Mutating a minibinder against a Rhodococcus TY-Chap domain protein

The target is a TY-Chap central domain-containing protein from Rhodococcus, possibly just one domain of it. Its binding site combines a helical surface rich in alanine and valine with a short stretch of strand and loops bearing acidic side chains.

Target sequence: MSELDWDSPIATGNDDALRAAVLRVFSAVLAEEIEPDTDGDVPIWVDDVLTYAVVDSRAGVVELTTYLVERIAGRTRAAEVLVDLQAQWPDARLELHQDRVTAVQRVPARPLVPVHLARAVAVVAALVPHVPELAARLGGRACVFDEPGDETAGEVVDLLGGCGCDGCGCR

Starting minibinder, 68 residues: SPRERLEELMARHGMPPVPGHLIPAGDPNSFYFPSPEPGVVESVRVSPEDAAEMRELLAEYRRERRRR

A model of the two together, with the target as the first chain:
């Protein structure tokens, strides 16, 4: 059981302390021990949907990127649909990059307040049941993450740290 | 079963019984959960006894899902 004071700032005197505090908070929110990937980014799984949390200590934020839809065939139509979808999701920025849509949240970390990270994960959880509808409206499919040894997601991995990147633990 | 028990507790408190969508809130007796409406996150406050049991069941549920 974590003894976090969810409403109080966590004192972080340096980058390592900030990263450790972020990891501790996400582990408590998700009720599991989370291992950062080789780049130090924090993988967060809600059902089959992957989010990466990146600690940007210079900017003083934790940026969460949730991978929603891939293999979008009609980029222009998808961009028009995304404008309408964005109105439904005020707590996250929906971004289209080539053939993929992600949801991005930036959580202030100067200071880090645990409940703000919990709220961000709750927004992720709220997105999850809507992924099939998002995929249909955007003309793509729900992001699929590699099994060990499956390299098909490699064609989308290089886009903005997207779905299917083996090196960031999203598989 | 732990999953069925968690679903029962969630339903008792008016939450959709989908454990994968349940997120502990900042208050230890509260939980976030998705609304049926897009873009809406709801929360509920439960008794301390129920909250403690739900947190334990949720941890077990998540450990089981991550082992596959």
């Amino acid at each position: 059981m974590s003894e976090l004071d969810w409403d109080s700032p966590i004192a972080t005197g340096n980058d390592d302390a900030l990263r450790a505090a972020v990891l501790r908070v996400f582990s408590a929110v998700l009720a599991e021990e989370i291992e950062p990937d080789t780049d130090g980014d924090v993988p967060i799984w809600v059902d089959d949907v992957l989010t990466y949390a990146v600690v940007d200590s210079r900017a003083g934020v934790v940026e969460l990127t949730t991978y929603l839809v891939e293999r979008i065939a009609g980029r222009t139509r998808a961009a028009e649909v995304l404008v309408d979808l964005q109105a439904q999701w005020p707590d996250a920025r929906l971004e289209l990059h080539q053939d993929r849509v992600t949801a991005v949240q930036r959580v202030p970390a100067r200071p880090l307040v645990p409940v703000h990270l919990a709220r961000a994960v709750a927004v992720v959880a709220a997105l999850v049941p809507h992924v099939p509808e998002l995929a249909a409206r955007l003309g793509g499919r729900a992001c699929v993450f590699d099994e060990p040894g499956d390299e098909t997601a490699g064609e989308v991995v290089d886009l903005l740290g997207g779905c299917g990147c083996d090196g960031c633990g999203c598989r | 079963s732990p999953r069925e028990r968690l679903e029962e507790l969630m339903a008792r408190h008016g939450m959709p019984p989908v454990p994968g969508h349940l997120i502990p809130a900042g208050d230890p007796n509260s939980f976030y959960f998705p609304s049926p409406e897009p873009g809406v996150v709801e929360s509920v406050r439960v008794s301390p006894e129920d909250a403690a049991e739900m947190r334990e069941l949720l941890a077990e549920y998540r450990r089981e899902r991550r082992r596959r």

All structures and effects on binding described here are computed by a predictive model, and none is measured. Each variant is built on and compared with the best design so far, which I call the reference. Mutated residues always belong to the binder, and their contact partners to the target.

The first variant is p.Gly20Lys, at a loop glycine that grazes the target's Val46 and Asp47. It is predicted to weaken binding, and the model cannot place the binder reliably. Lysine beside an aspartate looks attractive, but this loop may have too little room for a long side chain.

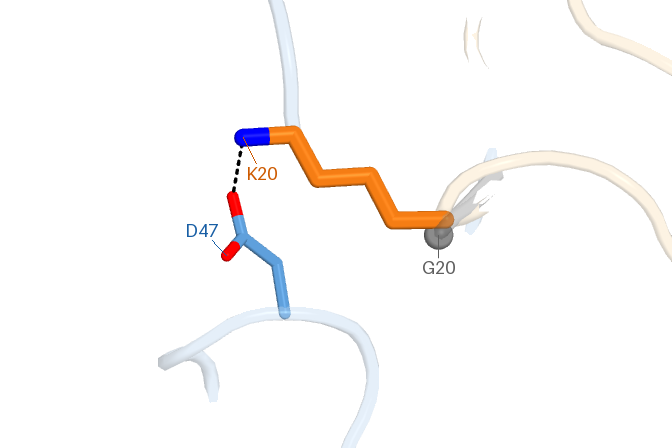
The p.Gly20Lys site near target Asp47, with the old residue in gray, the new one in orange and the target in blue. These views use one predicted model apiece and draw its polar contacts as dashes; only those that persist from model to model count as bonds in the text.

Next is p.Gly26Phe/p.Pro34Leu/p.Arg68Tyr. Loop residue Gly26 skims target Trp6 and Val115, Pro34 in the first strand rests on Ala126, and the terminal Arg68 has no lasting partner. This variant is expected to be a weaker binder. No dependable complex emerges. Added bulk at 26 or 34 could be responsible, though the mutations cannot be separated here.

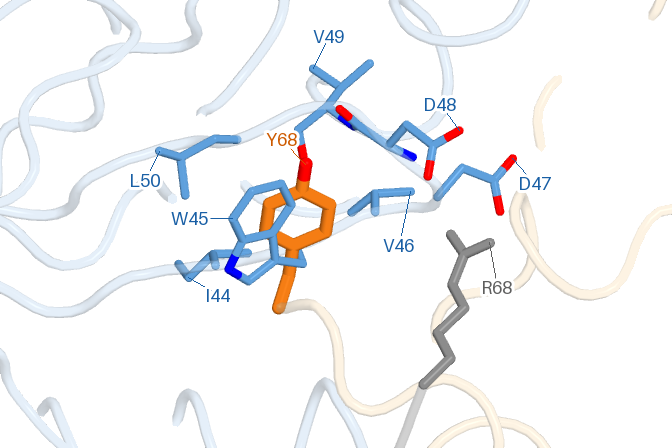
The p.Arg68Tyr mutation overlaid on the reference pose, with target residues Ile44 through Leu50.

In p.Ile23Arg, the residue replaced is a loop isoleucine lying against Val121, Ala122 and Ala125 on a target helix. The mutation is predicted to weaken binding greatly, leaving the binder without a clear position. The likely cost is pushing a charged group onto a nonpolar patch that cannot compensate for its lost water.

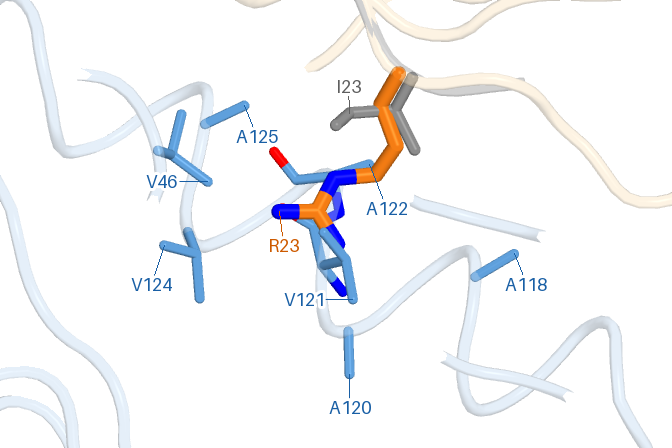
The p.Ile23Arg mutation overlaid on the reference pose, with target Val121, Ala122 and Ala125.

With p.Gly20Ala, a methyl group is added to the glycine that brushes target Val46 and Asp47. The result is expected to be a stronger binder and becomes the reference. Ala20 now sits against Asp47, and the binder's Arg65 gains a salt bridge to target Asp48. Alanine probably fills a small gap and steadies the loop without demanding the space that lysine would.

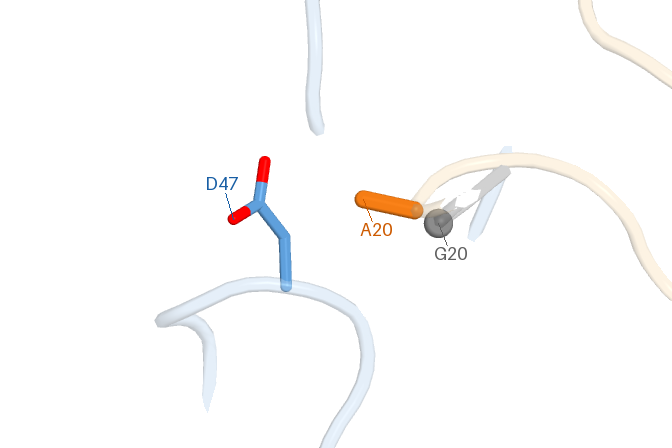
The p.Gly20Ala mutation beside target Asp47.

The variant p.Ala20Val/p.Ile23Leu/p.Gly26Thr alters that alanine on target Asp47, the isoleucine on Val121 and Ala125, and the glycine near Trp6 and Val115. It is expected to be a much weaker binder, and its docking is uncertain. Each change looks modest, but new or shifted branching may be hard to accommodate in a closely fitted loop.

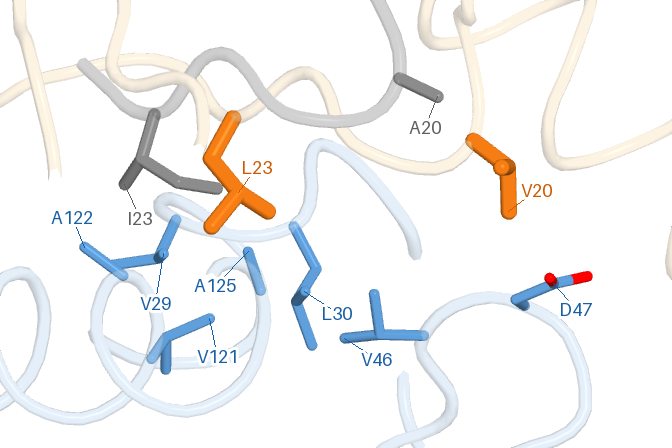
The p.Ala20Val/p.Ile23Leu mutations with target Asp47, Val121 and Ala125.

In p.Pro24Met/p.Gly39Thr/p.Arg62Trp, the loop residues start with only glancing contacts: Pro24 with target Val29 and Ala118, and Gly39 with Gln88, Trp89 and Asp91. Arg62, in the binder's second helix, leans on target Leu30 and hydrogen bonds to its backbone. Together the mutations are predicted to weaken binding sharply. There is no trustworthy structure to inspect, but losing the arginine's hydrogen bond is one plausible cause.

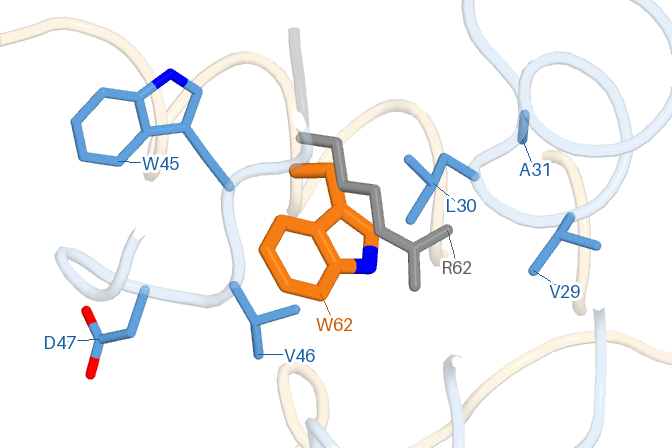
The p.Arg62Trp mutation with target Leu30, Ala31 and Trp45.

Then comes p.His21Val/p.Tyr32Ala/p.Arg62Leu. Loop residue His21 hydrogen bonds to target Asp47 and touches Val128 and Pro129, Tyr32 in the first strand covers Ala118 and Ala122, and Arg62 holds the Leu30 backbone. A far weaker binder is expected, with no settled binding mode. Valine and leucine cannot make side-chain hydrogen bonds, and alanine covers much less surface than tyrosine, so several losses may add up.

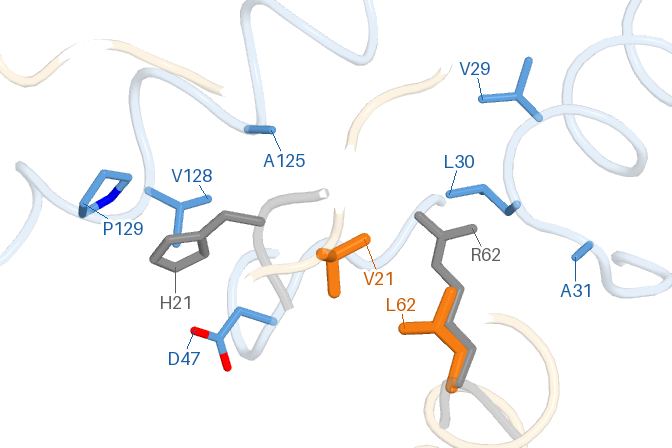
The p.His21Val/p.Arg62Leu mutations overlaid on the reference pose, with target Leu30, Asp47 and Val128.

The variant p.Phe31Arg/p.Glu37Gly/p.Arg62Leu replaces a strand phenylalanine with no regular target contact, a loop glutamate just reaching His130, and again the arginine on Leu30. It is predicted to weaken binding severely, and the model finds no convincing arrangement. Suspicion falls on Arg62 again, although the other mutations could disturb the binder's own fold.

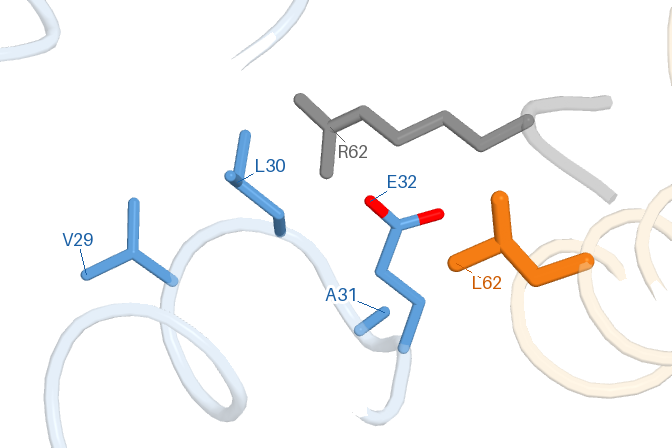
The p.Arg62Leu mutation overlaid on the reference pose, with target Val29 through Glu32.

In p.Ala20Gly/p.Pro38Lys/p.Val41Ala, the alanine against target Asp47 reverts to glycine. Loop residue Pro38 nestles against Gln88, Trp89 and His130, while Val41 in the second strand meets Arg119, Ala122 and Val123. This combination is expected to be a much weaker binder. Its placement is unresolved. The reversion gives up the earlier gain, and lysine probably fits the target's aromatic rings less neatly than a compact proline does.

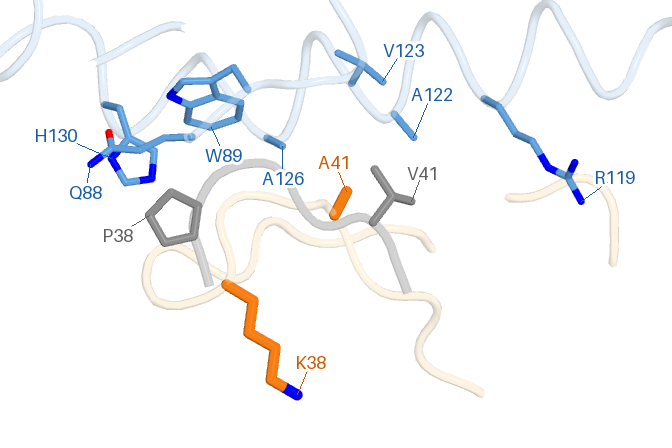
The p.Pro38Lys/p.Val41Ala mutations with target Trp89, Ala122, Val123 and His130.

For p.Pro24Asp/p.Gly26Ile/p.Arg66Lys, the starting contacts are light ones from Pro24 to target Val29 and Ala118 and from Gly26 to Trp6 and Val115, plus helical Arg66 lying on Trp45. The set is predicted to weaken binding substantially and yields no reliable complex. An aspartate facing nonpolar residues and a bulky group at 26 are both possible reasons.

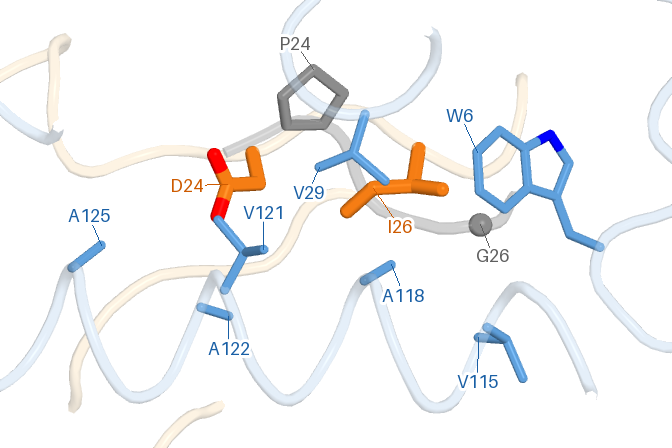
The p.Pro24Asp/p.Gly26Ile mutations with target Trp6, Val29, Val115 and Ala118.

Next, p.His21Gln/p.Pro24Val/p.Ala59Trp changes the histidine bonded to target Asp47, the proline near Val29, and a second-helix alanine resting on Ala31. This variant is expected to be a much stronger binder, and all three mutations join Ala20 in the reference. Gln21 keeps the hydrogen bond to Asp47 and the contact with Val128. Val24 lies against Val29 and forms a backbone-to-backbone hydrogen bond with it, while Trp59 spreads across Ala31, Glu32 and Glu33.

Elsewhere in the binder, Pro34 reaches target Ala125, Ser35 gains a backbone hydrogen bond to His130 and Leu58 meets Ala31, though Arg62 stops leaning on Leu30. Valine has the backbone NH that proline lacks, which may enable the new pairing, and tryptophan offers a broad surface to bury. Either could matter, but no mutation is tested alone.

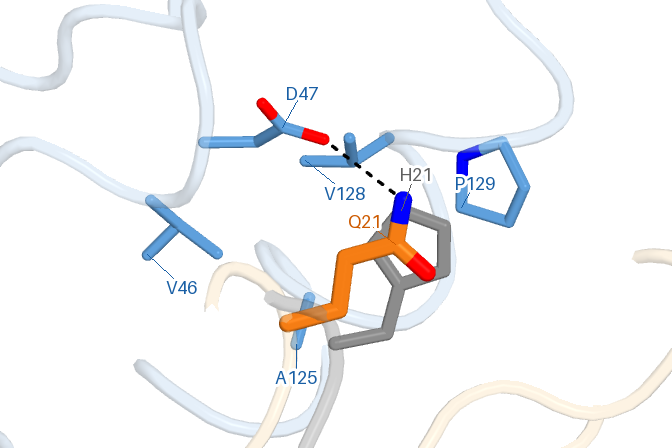
The p.His21Gln mutation with target Asp47, Val128 and Pro129.

The single mutation p.Val41Ala trims a strand residue that now rests on target Ala122. It is predicted to weaken binding. Ala41 still touches Ala122, but binder Ile23 shifts from Ala125 toward Val29 and Ala122, binder Tyr32 loses Ala118, and the bond from binder Ser35 to His130 disappears. The larger side chain seems to help seat the binder on the target helix.

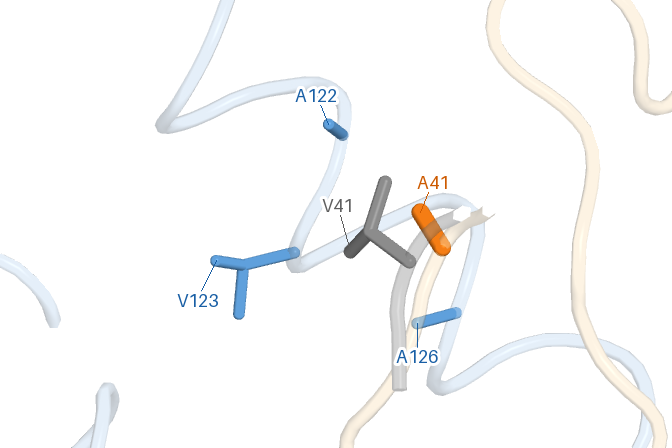
The p.Val41Ala mutation with target Ala122, Val123 and Ala126.

In p.Gln21Arg/p.Ile23Gln/p.Trp59Met, the residues exchanged are the glutamine on target Asp47 and Val128, the isoleucine on Val121 and Ala125, and the tryptophan spanning Ala31 to Glu33. A far weaker binder is expected, and its orientation is left in doubt. As with p.Ile23Arg, a polar group would face a hydrophobic patch, and losing the tryptophan ring may add to the cost.

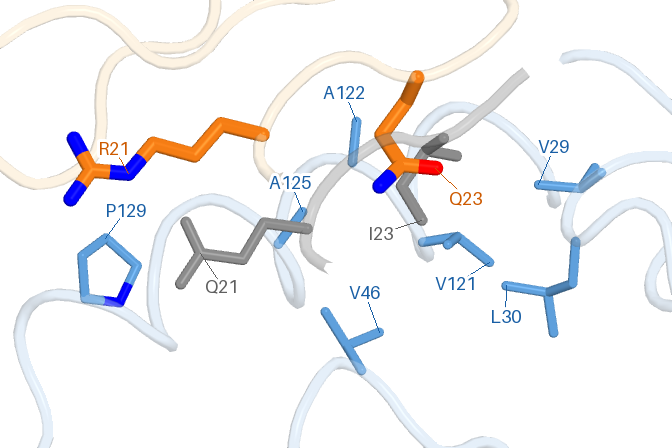
The p.Gln21Arg/p.Ile23Gln mutations with target Val46, Val121, Ala125 and Pro129.

The variant p.Pro34Lys/p.Arg65Gln/p.Arg66Ala involves the proline lying on target Ala125, Ala126 and Pro129, along with helical arginines that form salt bridges, Arg65 to Asp47 and Asp48 and Arg66 to Glu32. It is predicted to weaken binding greatly. No well-defined complex results. Removing positive charge opposite the acidic loops probably hurts, as may putting it on the nonpolar helix face.

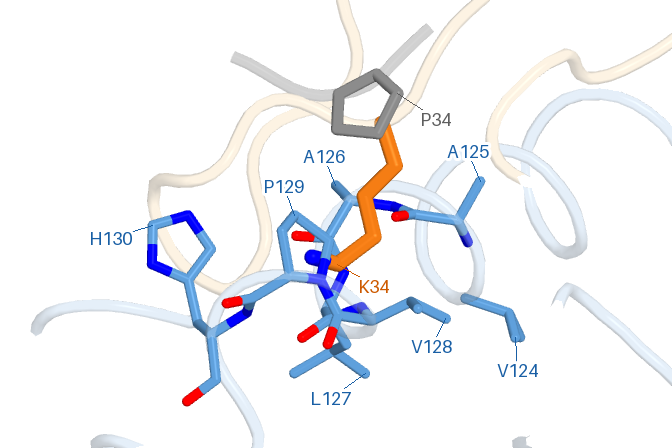
The p.Pro34Lys mutation overlaid on the reference pose, with target Ala125, Ala126 and Pro129.

With p.Ile23Val/p.Ala25Gly/p.Val41Tyr, the changes fall on the isoleucine against target Val121 and Ala125, a loop alanine grazing Trp6, and the valine on Ala122. The combination is predicted to strengthen binding and is carried forward as the reference. Val23 keeps Val121, Gly25 skims Trp6 and Ala118, and Tyr41 covers Ala122 and Val123. Binder Tyr32 picks up target Arg119, and binder Arg62 returns to Leu30 while adding a hydrogen bond to the Trp45 backbone. Binder Ser35 loses its bond to His130. A slimmer loop and a larger strand residue may let the binder settle more snugly, though their separate shares are unknown.

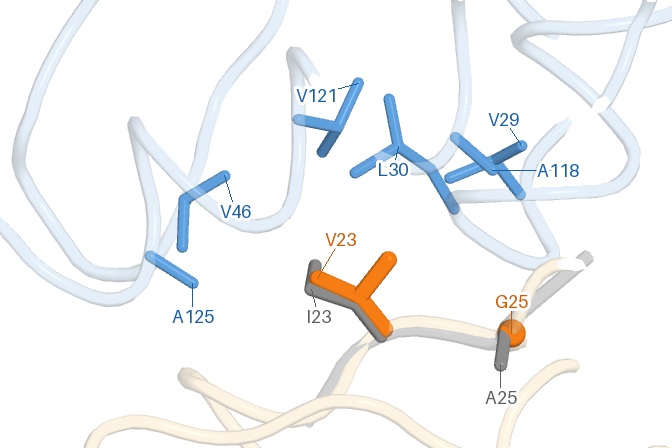
The p.Ile23Val/p.Ala25Gly mutations with target Val29, Ala118, Val121 and Ala125.

On its own, p.Gly26Phe replaces a glycine in light contact with target Trp6, Asp7, Val115 and Ala118. The variant is expected to be a much weaker binder, and the model cannot dock it with any certainty. The loop probably passes too close to the target for a ring, or needs a backbone shape that glycine adopts most easily. Both readings fit the earlier variants carrying phenylalanine, threonine or isoleucine here.

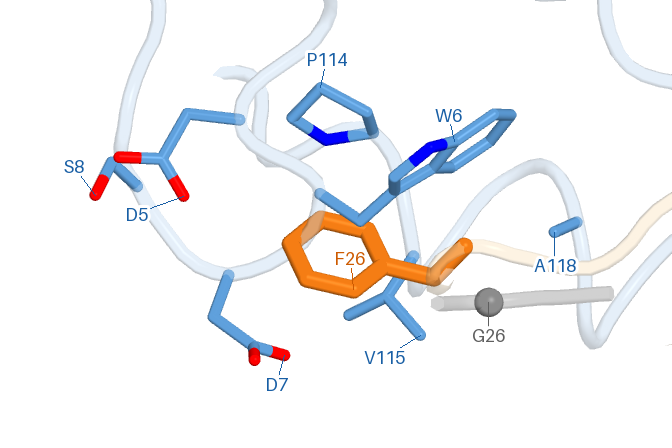
The p.Gly26Phe mutation overlaid on the reference pose, with target Trp6, Asp7, Val115 and Ala118.

In p.Arg62Phe, the outgoing arginine hydrogen bonds to the backbones of target Leu30 and Trp45, lies along Leu30 to Glu32, and forms a salt bridge with Glu32. This mutation is predicted to weaken binding sharply, with no credible bound structure. Phenylalanine supplies bulk but neither charge nor side-chain hydrogen bond donors, suggesting that arginine's polar tip matters. The earlier tryptophan and leucine variants are consistent with that.

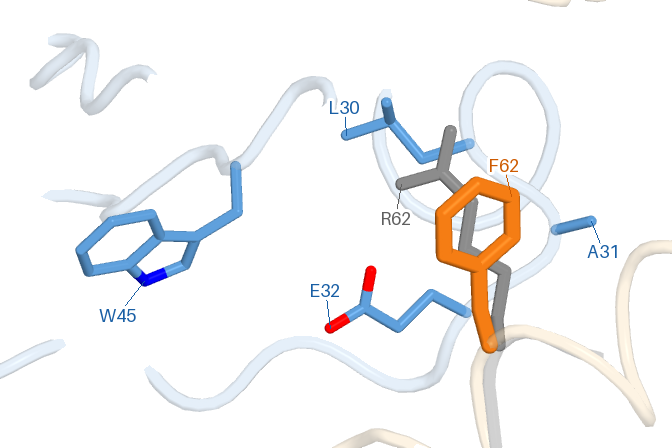
The p.Arg62Phe mutation overlaid on the reference pose, with target Leu30, Ala31, Glu32 and Trp45.

The best design overall is p.Gly20Ala/p.His21Gln/p.Ile23Val/p.Pro24Val/p.Ala25Gly/p.Val41Tyr/p.Ala59Trp. Its interface is modelled with confidence, and it is expected to be a much stronger binder than the starting design.

Final sequence: SPRERLEELMARHGMPPVPAQLVVGGDPNSFYFPSPEPGVYESVRVSPEDAAEMRELLWEYRRERRRR

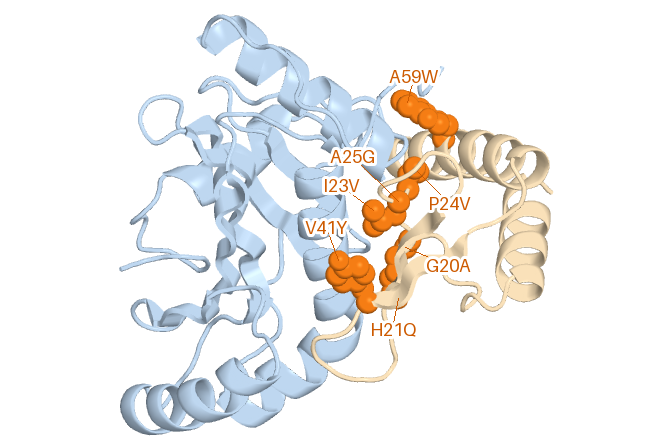
The final complex, with the target in pale blue, the binder in pale orange and side chains that differ from the start as orange spheres.

The predictions favor a compact binder loop that pairs with the target's backbone, through Ala20 at Asp47 and Val24 at Val29. That loop does best with a hydrogen-bonding residue such as glutamine at 21, valine or isoleucine at 23 against target Val121, and glycine at 26. Over the target helix from Ala118 to His130, the favored binder residues are aromatic rings at 32 and 41 and prolines at 34 and 38, with Pro38 also meeting target Trp89. On the binder's second helix, the predictions favor Leu58 and Trp59 over target Ala31, and arginines at 62, 65 and 66 facing the acidic loops.

The changes to avoid, on these predictions, are lysine at binder position 20, charged or polar groups at 23, bulk at 26, shrinking 41 to alanine, and a hydrophobic replacement for Arg62. Those positions have evidence from single mutations, while the other preferences rest on combined variants and modelled contacts and are less certain.